# Side-chain substitutions in a minibinder for a CBS domain-containing protein

Our target is a CBS domain-containing protein from Aliiroseovarius.

Here is the target sequence: MSQPEVTRVRNAMQPDPRVVDGLSSTRKALEIMEETGVDALVIGKRDDADEYGLITIGMIGRDVISRNRNPNRVSIYEIMEKPTLTVSAAMQARYAIRLLTRLEATHALVTEMDLVVGYVTLRDLTLAEFRDQFPKE

And here is the 66-residue minibinder we start from: MSKDRFASYEEALAEFFDVALAIQEGEANDETDDRLHRHVERLARSGLKVTPRELYVEYRKWLREN

This is the structural model for those sequences.
Amino acid sequence: MSQPEVTRVRNAMQPDPRVVDGLSSTRKALEIMEETGVDALVIGKRDDADEYGLITIGMIGRDVISRNRNPNRVSIYEIMEKPTLTVSAAMQARYAIRLLTRLEATHALVTEMDLVVGYVTLRDLTLAEFRDQFPKE
Amino acid sequence: MSKDRFASYEEALAEFFDVALAIQEGEANDETDDRLHRHVERLARSGLKVTPRELYVEYRKWLREN
Repeated sequence: MSQPEVTRVRNAMQPDPRVVDGLSSTRKALEIMEETGVDALVIGKRDDADEYGLITIGMIGRDVISRNRNPNRVSIYEIMEKPTLTVSAAMQARYAIRLLTRLEATHALVTEMDLVVGYVTLRDLTLAEFRDQFPKE
Repeated sequence: MSKDRFASYEEALAEFFDVALAIQEGEANDETDDRLHRHVERLARSGLKVTPRELYVEYRKWLREN
């Protein structure tokens, strides 16, 4: 007999995120986002002691475009969030939504065994929980 | 009143670390979510110039070092 499934972060995440170099330009980040349709990229660790970074399209809008800065001249590391919020792939979506909200975050990296396996957005978590909790009849 | 607010940045940070660590070591659940909610509300009332997100950044730095 099947049991009701709890929606978990892994069920709502964007898997296999694009990893970029922090020395790359924010222009390159925008080009990747436009080509792939994702709204966030991961900045890789330099070594095992380092943290992953996060850059979102909203951060580029806020910190580059709205301030009339040239995305060719602003490197990702200058505006990226590092460290950034991480959540376990196994975390229940409802608790991830509350965590993001309480920390005033729209995105989080998803980890499994200390490796980044994806990212989630408050939007995607909310829609996944909505579909689970209030399915169409 | 003093129980309603954190006395210092250091107190707010230490209590945040306790909650964040509990979430990381155990599954997130109603109890740890309530603790985080109460911490955020208390922080907001405390008048300290720090956000929950900034405390999270310090927590990650601490984890990396320990």

Every structure and binding outcome we discuss is a computed prediction rather than a measurement.

## Step 1: D30->N and D33->K

For the D30->N, D33->K variant, the predicted interface with the target is far weaker. In the starting design, these aspartates on the binder's second helix face target arginines: D30 forms a salt bridge with R98, and D33 with R98 and R102. D30 also hydrogen-bonds to the target's Y95.

After the substitutions, the binder has no reliable placement on the target. A lysine facing arginines plausibly brings repulsion, though we cannot separate its effect from that of the asparagine. The starting design remains the running best.

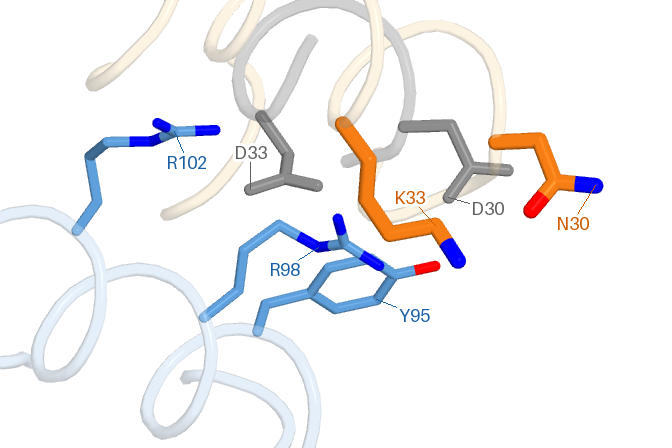
Binder substitutions D30->N and D33->K beside target Y95, R98 and R102, with old side chains in gray, new ones in orange and target residues in blue. Dashes in these pictures mark polar contacts in a single prediction; some don't hold up in repeat predictions, and the text doesn't count them.

## Step 2: Y56->Q

What Y56->Q does to predicted binding, relative to the running best, is reduce it sharply. Y56, on the binder's third helix, rests against target L85 and L103 and hydrogen-bonds to the backbone of target T86. Glutamine still reaches the leucines but loses the hydrogen bond, and a new contact between binder K61 and target P83 does not compensate. Tyrosine seems to suit this spot because it offers a broad ring to the leucines and a polar tip to the backbone. We keep Y56.

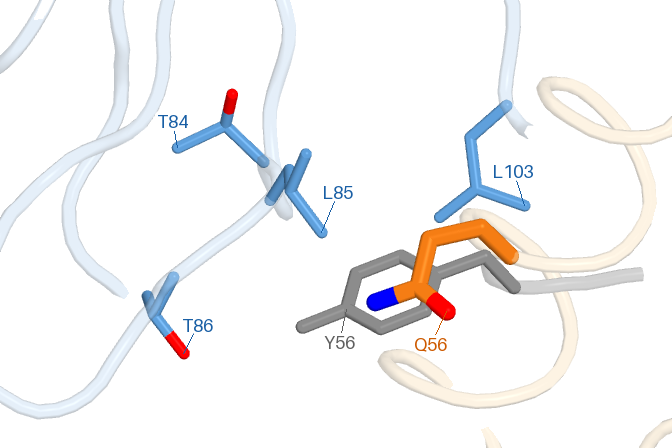
Binder substitution Y56->Q with target T84, L85, T86 and L103.

## Step 3: H37->D

Variant H37->D, modelled against the target, shows essentially no change in affinity. On the binder's second helix, H37 lies against target R102 and hydrogen-bonds to it. Aspartate instead forms salt bridges with target R98 and R102, while binder L36 picks up target L99.

Why would complementary charges bring no gain? Perhaps they only repay the lost histidine contacts and the cost of stripping water from a carboxylate. The running best stays as it is.

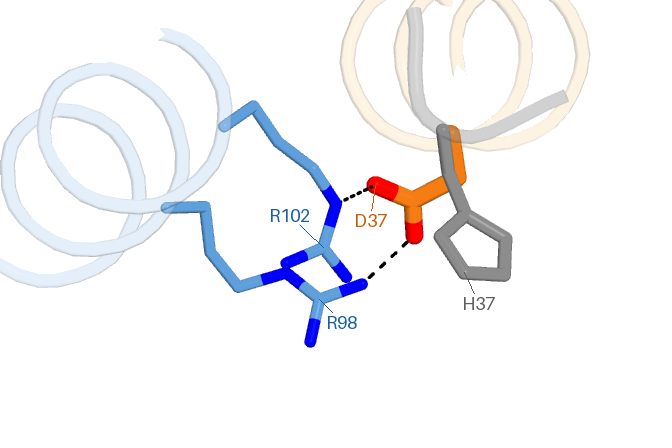
Binder substitution H37->D with target R98 and R102.

## Step 4: D33->P and L36->Y

It is D33->P with L36->Y that we evaluate next, and the result is predicted to bind far more loosely than the running best. Both positions are on the binder's second helix, where D33 pairs with target R98 and R102, and L36 leans on R102. The variant finds no dependable binding position. Proline lacks the backbone hydrogen that a helix uses for bonding, and tyrosine may be too bulky here, so either could be responsible. Neither is carried forward.

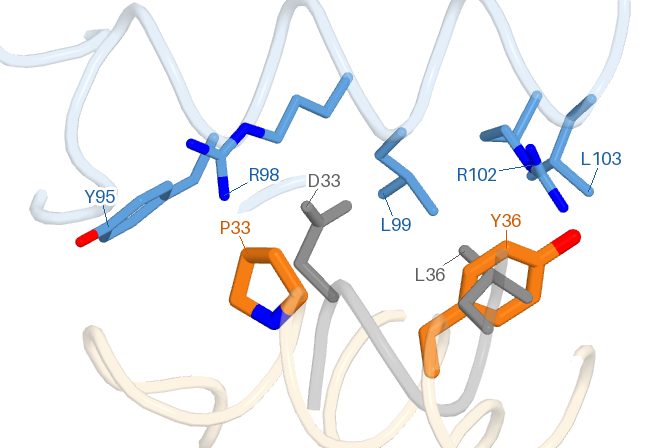
Binder substitutions D33->P and L36->Y with target Y95, R98, L99, R102 and L103.

## Step 5: R53->F

Assuming the binder acquires R53->F, the complex with the target is expected to be more stable. R53, on the binder's third helix, makes a salt bridge with target E81. Phenylalanine gives up that charge pairing and simply lies against the same glutamate.

The target's nonpolar P83, L85 and L103 are close by, so one reading is that a rigid, hydrophobic ring suits this neighborhood better than a flexible, charged chain. The F53 variant becomes the running best.

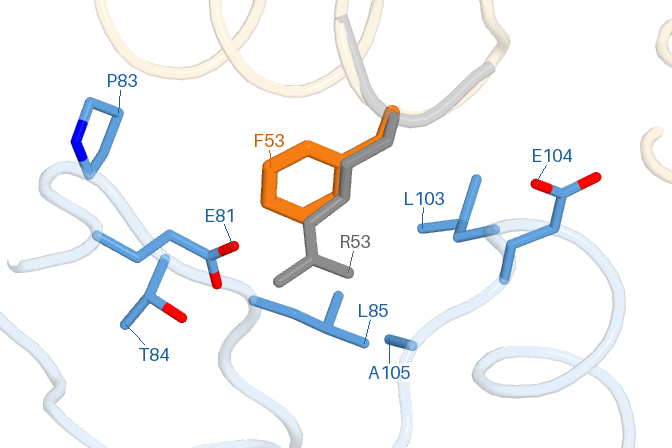
Binder substitution R53->F with target residues including E81, P83, L85 and L103.

## Step 6: N29->Y and F53->H

The N29->Y, F53->H variant is predicted to engage the target much less strongly than the running best does. N29, in the loop before the binder's second helix, only grazes target Y95, while binder F53 lies against target E81. The variant cannot be placed with confidence, so we have no new contacts to read. Histidine's more polar ring may be a poor stand-in for phenylalanine, but the bulky loop tyrosine could also matter. We keep N29 and F53.

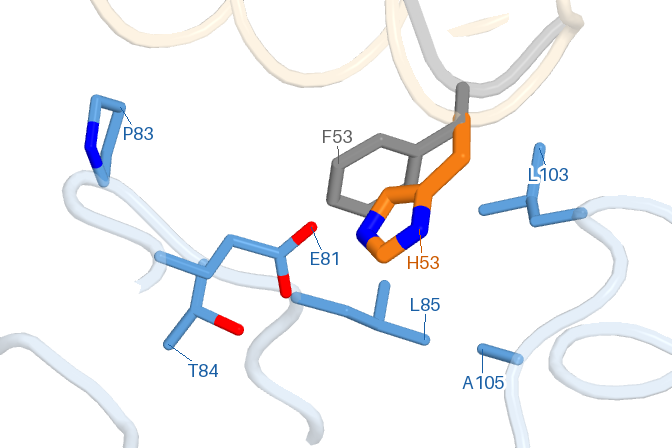
Binder substitution F53->H with target residues including E81, P83, L85 and L103.

## Step 7: F16->I

For the F16->I variant, modelled binding at the interface is far worse. F16 reaches from the binder's first helix to target L103, whereas isoleucine makes no lasting contact with the target. Notice that binder Y56 also loses its hydrogen bond to the backbone of target T86. This suggests that the phenylalanine both covers the leucine and helps hold the surrounding interface in place, which a shorter, branched side chain may not manage. F16 stays.

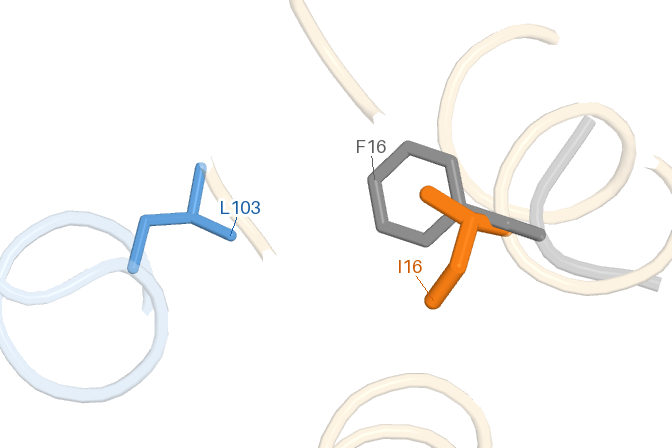
Binder substitution F16->I with target L103.

## Step 8: N29->S and V40->A

What N29->S and V40->A together do to computed binding is reduce it. In the binder's loop, serine brushes target Y95 just as asparagine does. On the second helix, V40 has a faint contact with target R102, and alanine loses it. Trimming the valine may leave a small gap, but such light contacts do not really explain the loss or tell us which substitution causes it. The running best is unchanged.

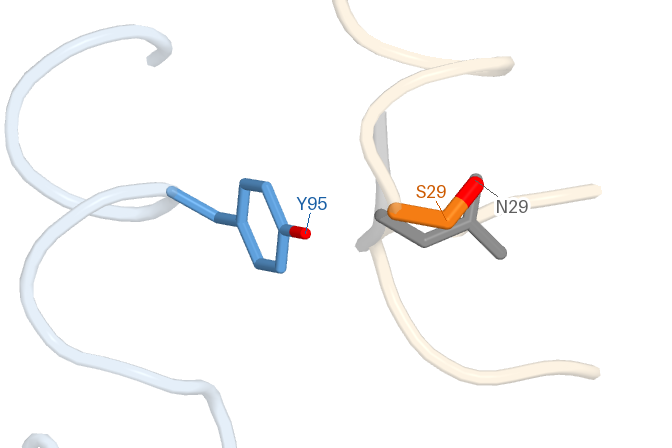
Binder substitution N29->S with target Y95.

## Step 9: D30->A

Variant D30->A, set against the target, gives about the same predicted affinity. That may surprise you, because binder D30 looks busy: its side chain touches and hydrogen-bonds to target Y95 and pairs with target R98. Alanine keeps only the backbone hydrogen bond to Y95, while binder D33 gains a contact with that tyrosine.

The aspartate side chain therefore appears dispensable, perhaps because the backbone bond survives and a neighbor fills in. With no gain, the running best retains D30.

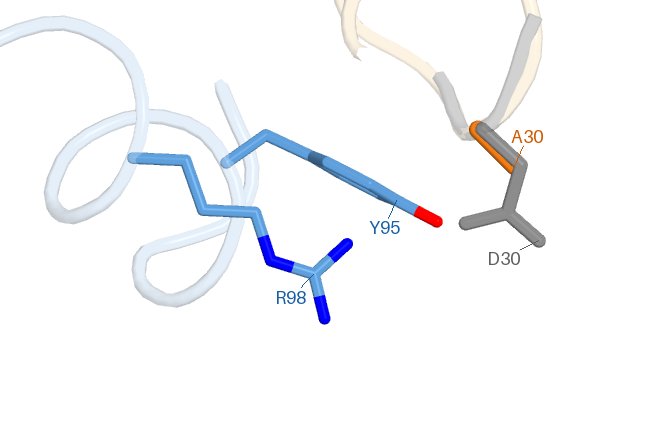
Binder substitution D30->A with target Y95 and R98.

## Step 10: N29->V and D30->Y

Here it is N29->V with D30->Y under evaluation, and the prediction is a much looser binder than the running best. Valine, like asparagine, only skims target Y95. Tyrosine at binder position 30 keeps just glancing contact with target Y95 and R98, and even the backbone hydrogen bond disappears. Binder A28 also comes away from target M91.

Since alanine is tolerated at position 30, lost charge is an unlikely explanation. More plausibly, the large ring, the branched valine or both displace the loop. We take neither.

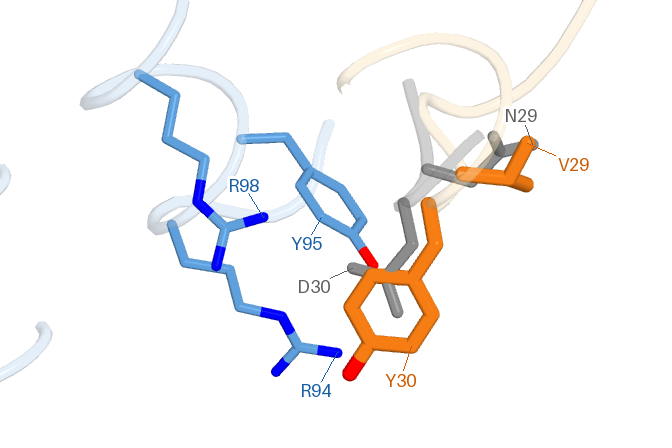
Binder substitutions N29->V and D30->Y with target R94, Y95 and R98.

## Step 11: F53->N

If the binder acquires F53->N, the modelled complex is far less stable. The ring's contact with target E81 goes, and asparagine manages only a slight touch on target L103. This substitution comes alone, so we can assign the loss to it. It supports the inference that binder position 53 benefits from a large nonpolar surface, which a small amide cannot supply. F53 stays in the running best.

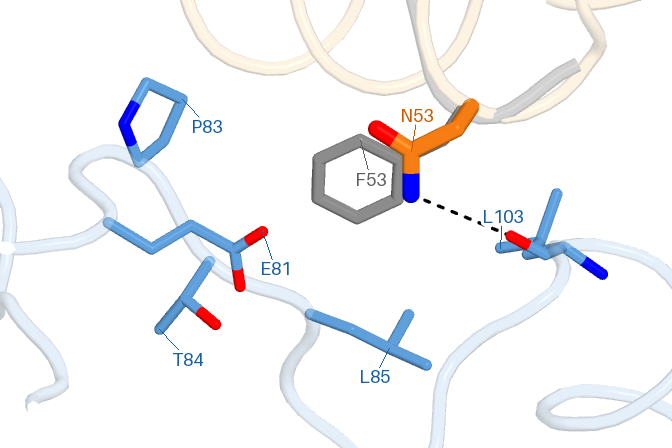
Binder substitution F53->N with target E81, P83, T84, L85 and L103.

## Step 12: D30->F and Y56->H

In the prediction, the D30->F, Y56->H variant engages the target far less strongly than the running best. We are changing separate patches: binder D30 meets target Y95 and R98, and binder Y56 meets target L85, T86 and L103. No trustworthy arrangement of the complex emerges. Phenylalanine may crowd position 30, and histidine may be too short to bond as tyrosine does, but this step isolates neither. Both are set aside.

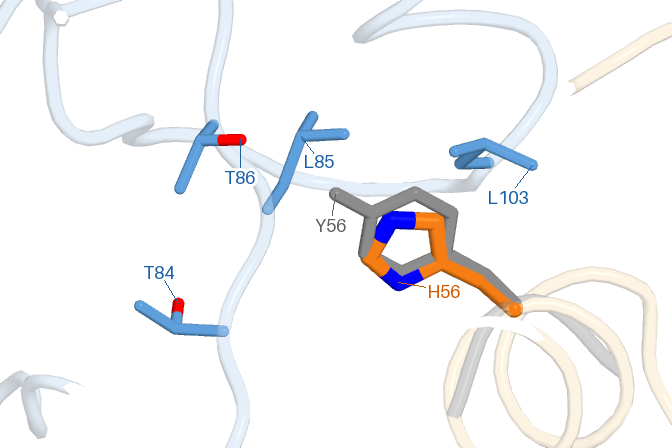
Binder substitution Y56->H, with the variant laid onto the earlier design's pose, beside target T84, L85, T86 and L103.

## Step 13: D33->K and L36->H

For the D33->K, L36->H variant, the interface is computed to be far weaker. The running best uses D33 to pair with target R98 and R102, and L36 to cushion R102. The variant has no convincing docked position. As in step 1, we have a lysine aimed at arginines, which makes repulsion a reasonable suspect. Again it has company, though, and replacing leucine with a polar ring may carry its own cost. We keep the running best.

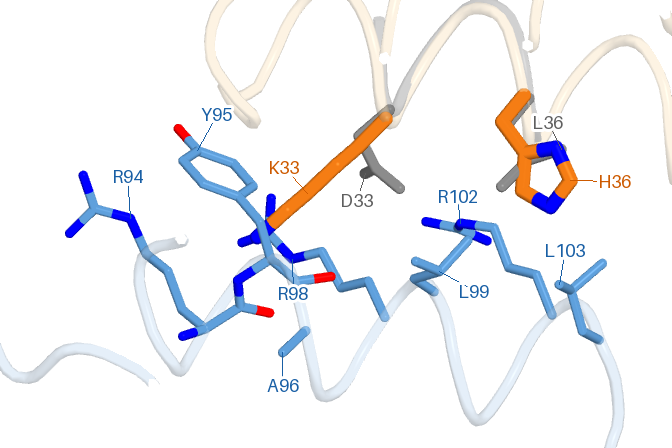
Binder substitutions D33->K and L36->H, with the variant laid onto the earlier design's pose, beside target residues including Y95, R98, L99 and R102.

## Step 14: N29->I and R60->N

What N29->I and R60->N do to expected binding, relative to the running best, is cut it greatly. Isoleucine turns the binder loop's light touch on target Y95 into firm contact with Y95 and R98. On the third helix, R60 lies against target E51 and P83 and forms a salt bridge with E51; asparagine trades all this for hydrogen bonding to target T86.

Elsewhere, binder F53 gains target T84, L85 and A105, but binder F16 loses target L103, and binder A28 loses target M91 and Y95. The whole binder seems to shift, making new contacts at the expense of more useful ones. Neither substitution is kept.

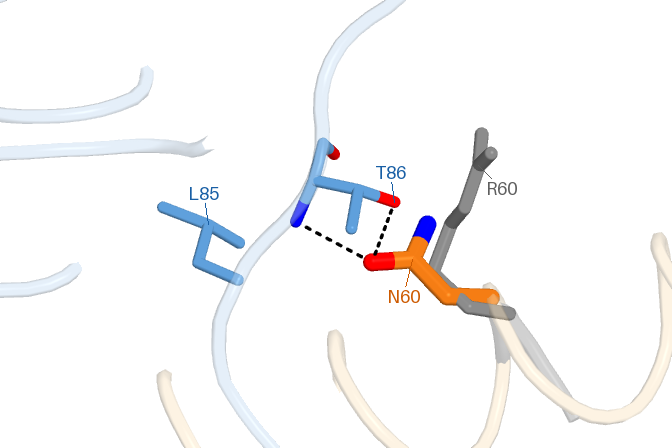
Binder substitution R60->N, with the old binder laid onto the new pose, beside target L85 and T86.

## Step 15: P52->L and F53->R

Variant P52->L, F53->R, modelled against the target, shows a large loss in affinity. On the binder's third helix, leucine presses against target R102 and L103, which proline hardly reaches. Arginine replaces the ring's contact with target E81 by a salt bridge, and hydrogen-bonds to the target backbone at L103 and E104.

Binder D33 and V40 gain contact with target Y95 and R102, respectively. However, binder F16 leaves target L103, and binder D30 loses its packing against target Y95 and its salt bridge with target R98. Step 5 already ranks arginine below phenylalanine, and the leucine may add to the cost by nudging the binder aside. We retain P52 and F53.

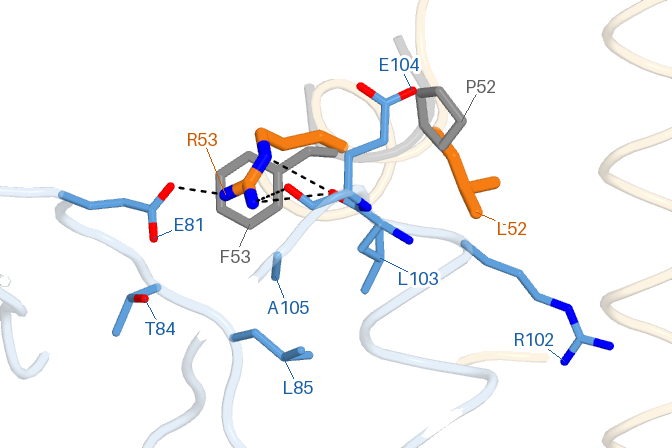
Binder substitutions P52->L and F53->R with target residues including E81, R102, L103 and E104.

## Step 16: F16->E and I23->L

It is F16->E with I23->L that we now consider, and this binder is predicted to be far looser than the running best. On its first helix, F16 covers target L103 and I23 just reaches target M91. Neither replacement holds a steady contact. Farther away, binder D30 loosens its hold on target Y95 and R98, and binder H37 loses its hydrogen bond to target R102.

A charged glutamate is a poor partner for leucine, so position 16 is the likelier cause given step 7, although I23->L may contribute. Both are left behind.

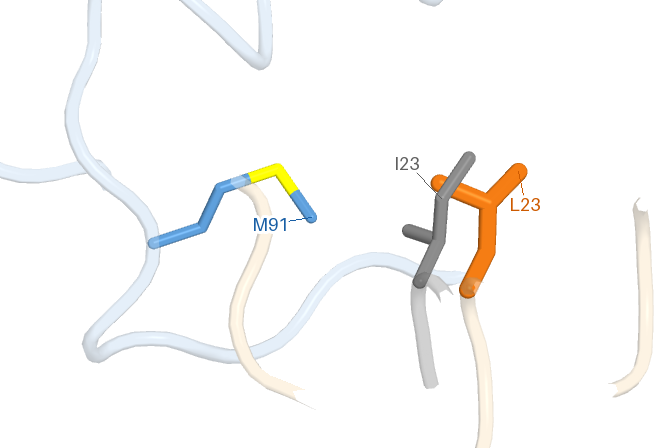
Binder substitution I23->L with target M91.

## Step 17: D33->M and H37->D

Assuming the binder acquires D33->M and H37->D, the predicted complex is more stable. On the second helix, methionine gives up the aspartate's salt bridges with target R98 and R102 and lies along target Y95 and R98. D37 takes over the pairing with those arginines, replacing the histidine's hydrogen bond while still resting on R102. Binder D34 also gains a salt bridge with target R98, and binder V40 settles against target R102.

H37->D alone makes little difference in step 3, on an earlier design, and D33->M is never tried alone. The pair may divide the work, with one supplying nonpolar surface and the other charge. Both are carried forward.

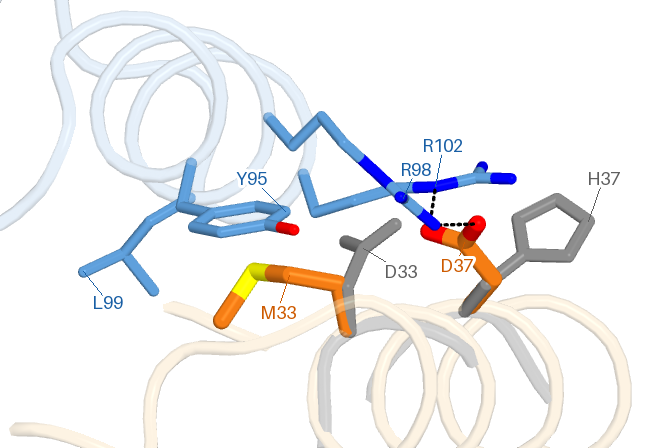
Binder substitutions D33->M and H37->D with target Y95, R98, L99 and R102.

## What this target wants from a binder

The best design overall carries D33->M, H37->D and R53->F. It is predicted to bind far better than the starting design, and its interface is modelled with confidence.

Here is its sequence: MSKDRFASYEEALAEFFDVALAIQEGEANDETMDRLDRHVERLARSGLKVTPFELYVEYRKWLREN

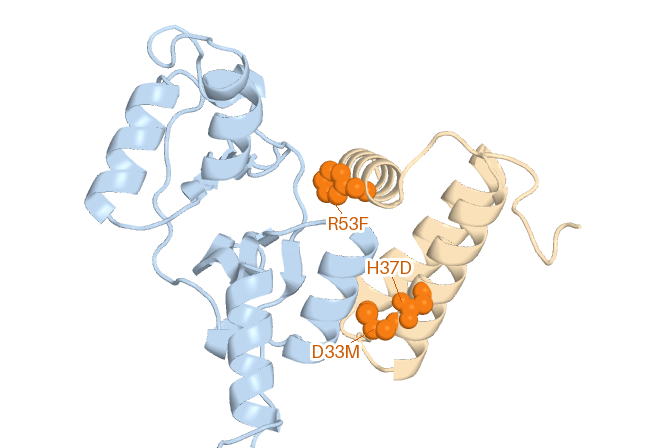
The whole final complex, with the target in pale blue, the binder in pale orange and the side chains changed by D33->M, H37->D and R53->F as orange spheres.

Facing the target's R98 and R102, the predictions favor a helix that combines negative charge with nonpolar surface. Binder D30, D34, D37 and E41 supply the salt bridges, while M33, L36 and V40 lie along the target helix from Y95 to R102. Binder A28 meets target M91 and Y95, and binder position 30 accepts aspartate or alanine, both of which preserve the backbone bond to Y95.

Around target E81, L85 and L103, the predictions favor aromatic side chains: phenylalanine at binder positions 16 and 53, and tyrosine at 56, which also bonds to the backbone of target T86. At the edge, the best design keeps V57 against target P83, and R60 and R64 paired with target E51.

The predictions argue against replacing those aromatics with smaller or more polar residues. Less certainly, because the evidence comes from paired substitutions, they disfavor lysine or proline at binder position 33, rings at 30 or 36, leucine at 52 and asparagine at 60. Throughout, they favor added contacts only when the rest of the interface stays seated.